User: The target is a response regulator receiver protein from Cyanobacteriota: METPENERLVLVIDDQPDHLQIIKRVLAESTVPCQVVAIPSSHQAIEFLHHRGDYCQASRPDLILLDAHLADGDSQTVLLEVKTDNSLRRIPTIILSPTSDQESVISSYQLQCNSYVVEPHDLINLTDVIRVIESFWLNIVTLPSE

The starting minibinder is: SREEIERRLREVERAFGGRDREALSALRRAVERGNLEAIRVSLAHLKYVAYPPAQPAVAEFRALIERAMQ

Backbone model:
């Protein structure tokens, strides 16, 4: 039997290798077949989402995990791009951030993020958070089709 | 009791004030179906949401569900 059909595609926009390793491991353990595409920059993520350049054959993600602290500092541009495009705005977009300061949370919800989730500094607790995200968004929520 | 579960659901819905719409809709559906495990998973997600004003309501509902599952 070939690999399972691609039922879910999770786009992870995060430039921290330790976080990516954990996210990939947790999602590989999921009972829902999923593929993970990891992109470390806001610019490359926008290219991926619009199927540009090297990403012209990319599939549409079912879920976006967006780190609030990308090195290029532009995670809110990604969120804005997703939520203002009619073809992308229905993709659930979860912000992961180590901070819950009021201004950052308010601005992300004003840009229509689907959830703003605490990202623990230690990797054990990060694993737990990612497992909860996987259980809820891949198993409980009926993800919208386009 | 079912009435107490529905009261806690309404408290959580009010505290989120329209935020996390997908999570709250899933929580309501889980309550309507009496699916304690789906309620537990939905509340576990809401626990990690970085919106402090709603967390007391989430914690009370989680405590109720933990007791119901014993």
């Amino acid at each position: 039997m070939e690999t399972p059909e691609n039922e879910r595609l999770v786009l992870v926009i995060d430039d921290q290798p330790d976080h990516l390793q954990i996210i990939k491991r947790v999602l590989a353990e999921s009972t829902v077949p999923c593929q993970v595409v990891a992109i470390p920059s806001s610019h490359q993520a926008i290219e991926f989402l619009h199927h540009r350049g090297d990403y012209c054959q990319a599939s549409r993600p079912d879920l976006i995990l967006l780190d609030a602290h990308l090195a290029d500092g532009d995670s809110q541009t990604v969120l804005l791009e997703v939520k203002t495009d009619n073809s992308l705005r229905r993709i659930p977009t979860i912000i992961l951030s180590p901070t819950s300061d009021q201004e950052s949370v308010i601005s992300s919800y004003q840009l229509q993020c689907n959830s703003y989730v605490v990202e623990p500094h230690d990797l054990i607790n990060l694993t737990d958070v990612i497992r909860v995200i996987e259980s809820f968004w891949l198993n409980i929520v009926t993800l919208p089709s386009e | 009791s079912r009435e107490e579960i529905e009261r806690r659901l309404r408290e959580v819905e009010r505290a989120f004030g329209g935020r996390d719409r997908e999570a709250l809709s899933a929580l309501r559906r889980a309550v309507e179906r009496g699916n304690l495990e789906a309620i537990r998973v939905s509340l576990a997600h809401l626990k990690y949401v970085a919106y402090p004003p709603a967390q007391p309501a989430v914690a009370e509902f989680r405590a109720l569900i933990e007791r119901a599952m014993q």

All structures and binding effects here are computed predictions, not measurements.

The first candidate changes V to I at position 41 and A to G at position 50. Binder V41 touches target S135, F136 and I140; A50 touches target S100 and Y116. Is it a better binder?

Reply: No, it is predicted to be far poorer, with no reliable pose. Glycine may loosen the loop where A50 forms a backbone hydrogen bond with Y116, but this candidate cannot separate the edits.

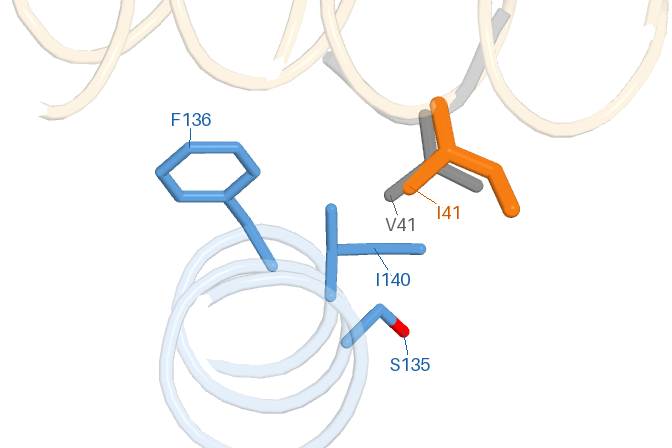
V to I at position 41, overlaid on the earlier pose near S135, F136 and I140, with the old side chain gray, the new orange and target residues blue. Here and below, any dashes link polar atoms that lie close in one sampled model; only those that persist from model to model count as bonds in the text.

User: Take Y to W at position 48 with A to G at position 50. Binder Y48 rests against target V129 and V132 and pairs backbones with V118. Is the target bound less tightly?

Reply: Yes, much less tightly in the prediction, and the placement is uncertain. Tryptophan may be too bulky, though glycine is again a suspect.

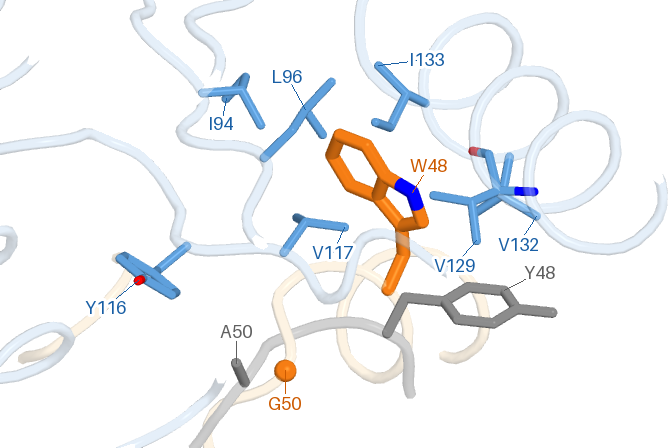
Y to W at position 48 and A to G at position 50, overlaid on the earlier pose near target Y116, V129 and V132.

User: Binder E22 hydrogen-bonds to target N114 and touches W137; V49 grazes target Y109 and S115 to V117. Do E to H at position 22 and V to N at position 49 strengthen the hold?

Reply: No, predicted binding gets far weaker, with no dependable pose. Losing the glutamate's hydrogen bond or making position 49 polar could each be responsible.

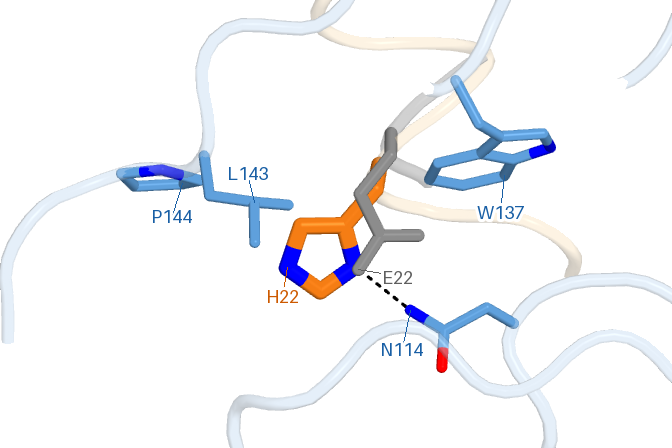
E to H at position 22, near target N114 and W137.

User: Is A to L at position 50, beside target S100 and Y116, harmful or helpful alone?

Reply: Very harmful, as modelled: no convincing complex forms. A branched, purely nonpolar side chain may fit this partly polar spot badly.

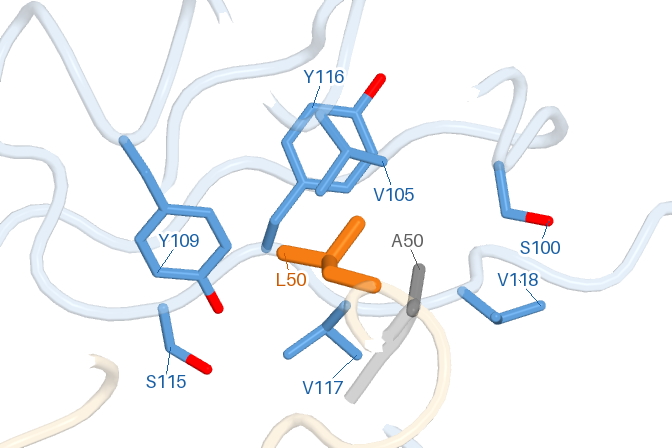
A to L at position 50, overlaid on the earlier pose near target S100 and Y116.

User: Binder H45 touches target F136 and hydrogen-bonds to W137, while Y48 covers target V129 and V132. Do H to S at position 45 and Y to M at position 48 make a better binder?

Reply: No, a far poorer one is predicted, without a trustworthy pose. Both edits remove rings that probably help cover this hydrophobic patch.

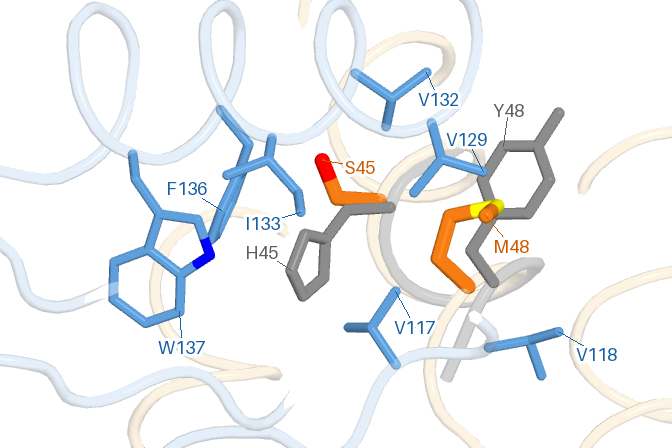
H to S at position 45 and Y to M at position 48, overlaid on the earlier pose near target V132, F136 and W137.

User: Does binding loosen with H to I at position 45 and A to L at position 50, which face target W137 and Y116 respectively?

Reply: Yes, the computed drop is large and the pose unresolved. The leucine does this alone, so little can be inferred about the isoleucine.

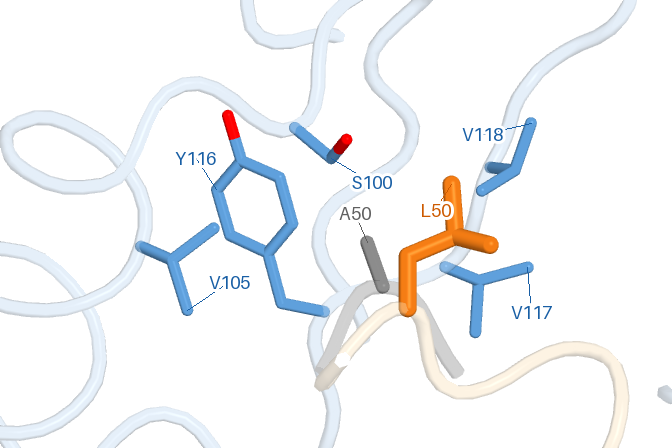
A to L at position 50, overlaid on the earlier pose near target V105, Y116 and V118.

User: Binder A23 touches target F136, and Y48 the target's valines. Do A to F at position 23 and Y to V at position 48 strengthen binding?

Reply: No, it is predicted to weaken. F23 reaches target F136 and W137, but V48 only skims the surface and loses the backbone bond to V118. Binder D20 also loses its hydrogen bonds to target Y109 and S115, suggesting the binder shifts.

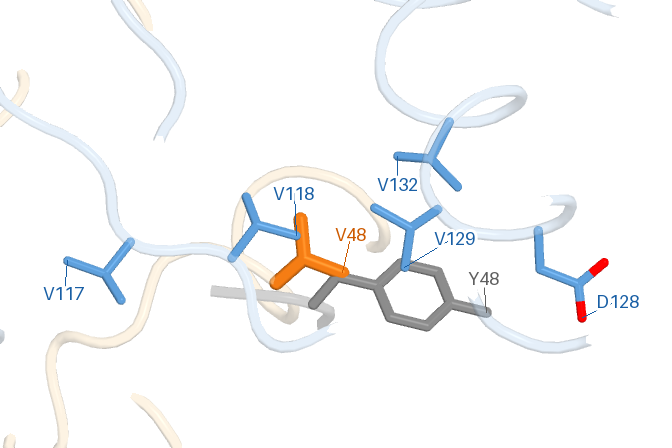
Y to V at position 48, near target V118, V129 and V132.

User: Is V to I at position 41, against target S135, F136 and I140, harmful or helpful alone?

Reply: Helpful, by prediction, and this becomes the current lead. I41 touches the same residues, its extra carbon probably filling the largely hydrophobic site better. That points to glycine as the first candidate's problem.

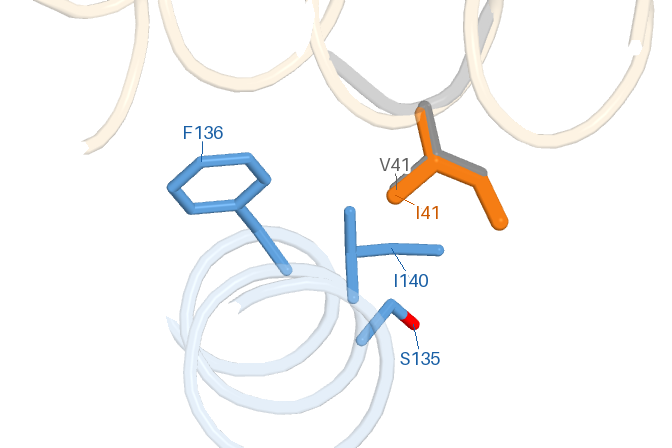
V to I at position 41, near target S135, F136 and I140.

User: Binder R19 lies against target Y109; E37 makes no lasting contact. Do R to M at position 19 and E to R at position 37 make a better binder?

Reply: Yes, a better one is predicted, and both edits join I41 in the current lead. M19 still touches Y109 and may suit its ring, while R37 stays clear of the target. The contacts do not reveal which edit helps.

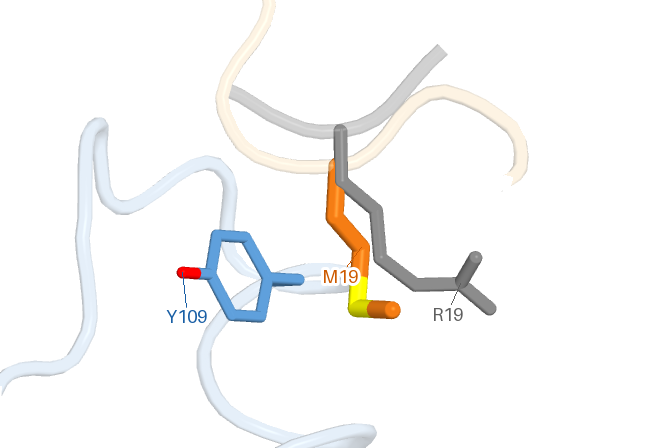
R to M at position 19, near target Y109.

User: Binder R21 brushes target Q112, and V49 brushes Y109 and S115 to V118. Is the target held less tightly after R to L at position 21 and V to T at position 49?

Reply: Yes, far less tightly, as modelled. L21 has no persistent contact, and T49 grazes only Y109, S115 and Y116. Such small contact changes do not explain the drop.

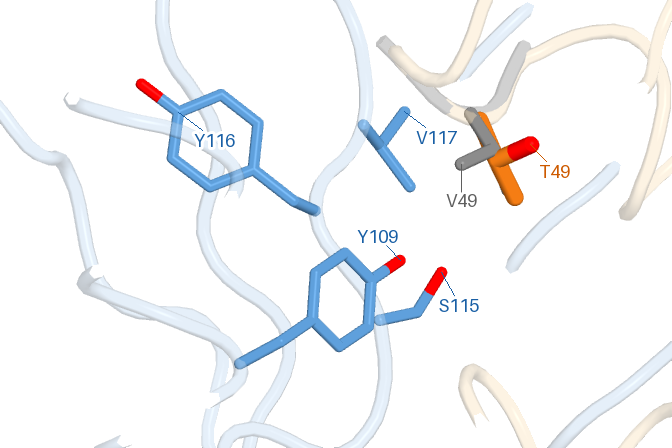
V to T at position 49, near target Y109, S115 and Y116.

User: Binder D20 hydrogen-bonds to target Y109 and S115, and A26 touches F136. Do D to E at position 20 and A to H at position 26 strengthen the hold?

Reply: No, predicted binding stays roughly level, so neither is kept. E20 preserves both bonds, presumably through its carboxylate, and H26 still meets F136. Binder M19 gains target I106, while H45 loses its bond to W137.

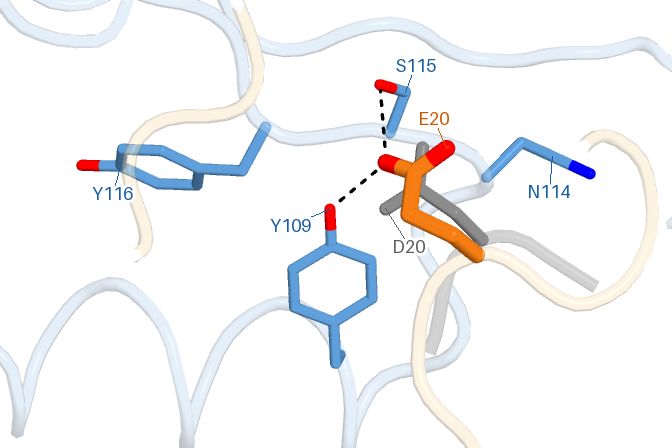
D to E at position 20, near target Y109 and S115.

User: Is Y to E at position 48, over target V129 and V132, harmful or helpful?

Reply: Very harmful in the prediction, leaving no credible pose. A charge probably sits badly against those valines and near the target's acidic D128.

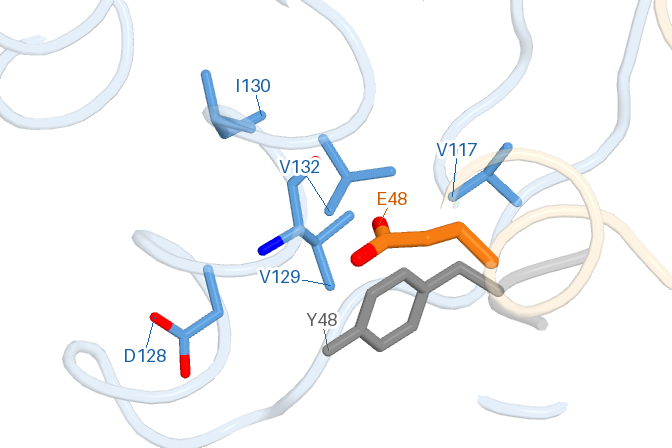
Y to E at position 48, overlaid on the earlier pose near target D128, V129 and V132.

User: In the current lead, binder H45 hydrogen-bonds to target S115 and W137, and P53 grazes Q102. Do H to D at position 45 and P to Q at position 53 give a better binder?

Reply: No, a far poorer one is expected, with no clear placement. Aspartate may bury a charge beside target F136 and W137, and losing proline could disturb the start of a binder helix.

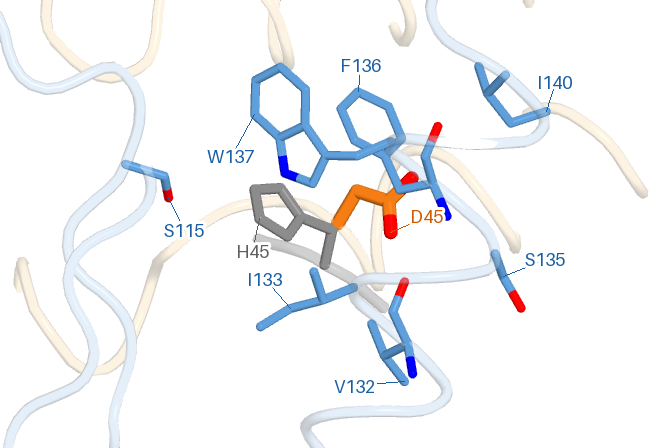
H to D at position 45, overlaid on the earlier pose near target S115, F136 and W137.

User: Is the target bound less tightly after just R to V at position 21, which skims target Q112?

Reply: Yes, the predicted loss is large. V21 meets target Y109 and binder H45 gains V132, but binder D20 loses Y109 and its bond to S115. Arginine may help keep its neighbor positioned, which could also explain the leucine result.

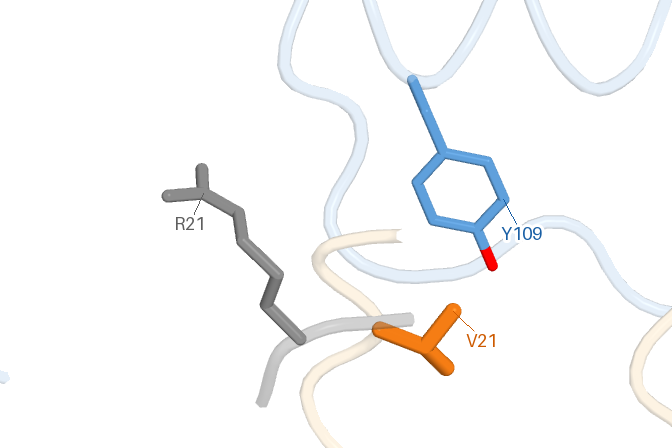
R to V at position 21, near target Y109, with the old binder overlaid on the new pose.

User: Binder S42 touches target F136, and A50 lies against Y116, backbone bonded to backbone. Do S to T at position 42 and A to H at position 50 strengthen binding?

Reply: Yes, it is predicted to strengthen, and both enter the current lead. T42 still touches F136. H50 keeps the Y116 bond, adds one to target P98's backbone, and contacts T99, S100, V117 and V118. Its flat, polar ring may fit where leucine does not, though threonine could share the credit.

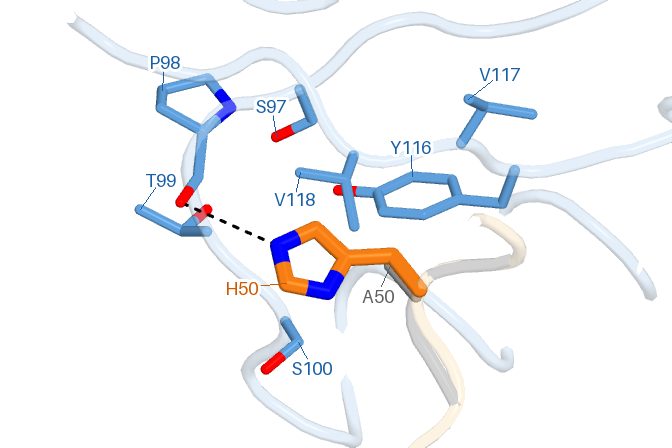
A to H at position 50, near target P98, T99, S100 and Y116.

User: Binder H45 touches target F136 and W137, and Y51 touches V105. Are H to T at position 45 and Y to L at position 51 harmful or helpful?

Reply: Very harmful, as computed. T45 keeps only F136, and L51 meets target Y109 instead. Binder H50 loses its P98 bond and P52 leaves target S100, so the smaller side chains may unseat the loop.

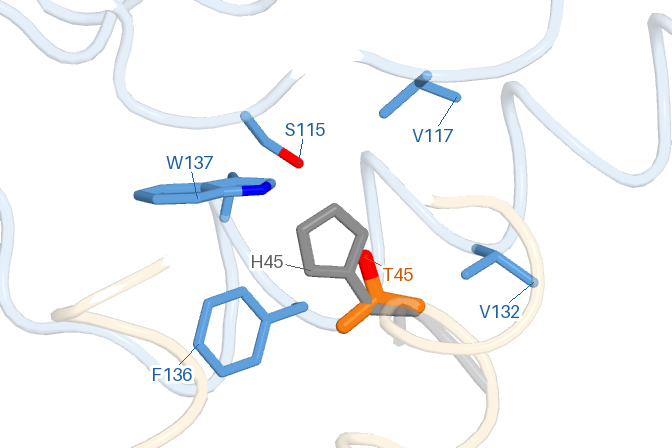
H to T at position 45, near target F136 and W137.

User: Does D to G at position 20, now bonded to target Y109 and S115, make a better binder?

Reply: No, a far poorer one is predicted. G20 merely brushes target Y109 and N114. Binder Y48 loses its V118 bond, and H50 leaves T99 and trades its P98 bond for S100's backbone. The carboxylate probably anchors more than its own loop.

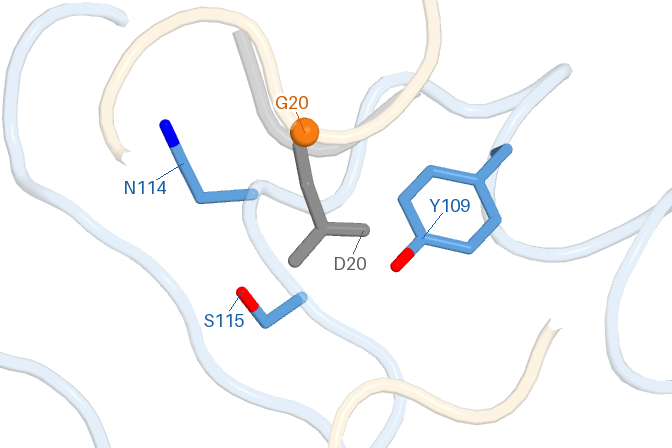
D to G at position 20, near target Y109, N114 and S115.

User: Binder I41 touches target S135, F136 and I140, and H45 bonds to W137. Does binding loosen with I to E at position 41 and H to Y at position 45?

Reply: Yes, greatly, in the prediction. E41 hydrogen-bonds to S135 but leaves F136. Y45 bonds to target S115 and W137 and touches more surface, yet binder H50 loses its P98 bond, and Y51 and P52 lose their contacts. Either the charge or the larger ring may displace the binder.

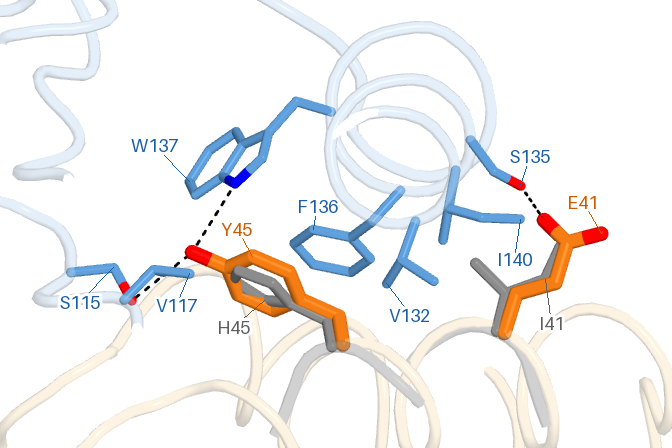
I to E at position 41 and H to Y at position 45, near target S135, F136 and W137.

User: Which design is best overall, and what does this target want?

Reply: The best carries M19, R37, I41, T42 and H50, and is predicted to bind far better than the start, with a confidently modelled interface: SREEIERRLREVERAFGGMDREALSALRRAVERGNLRAIRITLAHLKYVHYPPAQPAVAEFRALIERAMQ

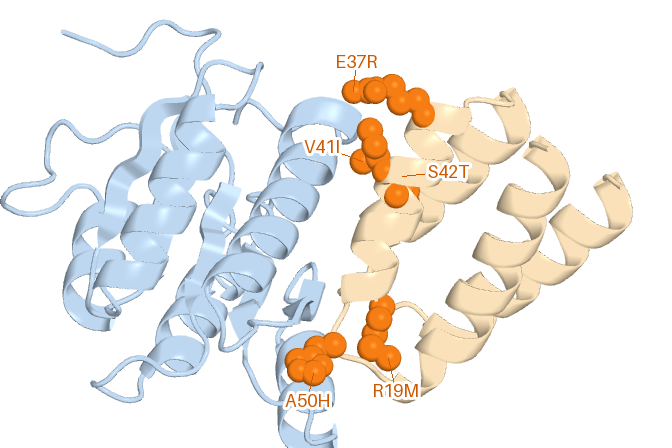
The final complex, target pale blue and binder pale orange, with changed side chains as orange spheres.

The predictions favor covering the target's hydrophobic patch of V129, V132, F136, W137 and I140 with binder isoleucine at 41, histidine at 45 and tyrosine at 48. They favor backbone bonds from binder 48 and 50 to target V118 and Y116, with histidine at 50 also reaching P98. Binder position 20 appears to need a carboxylate for target Y109 and S115, supported by arginine at 21.

They disfavor glycine at 20 or 50, leucine at 50, nonpolar replacements at 21 and glutamate at 48. Acids at 41 or 45 and polar residues at 49 also look risky, though these appear only alongside other edits.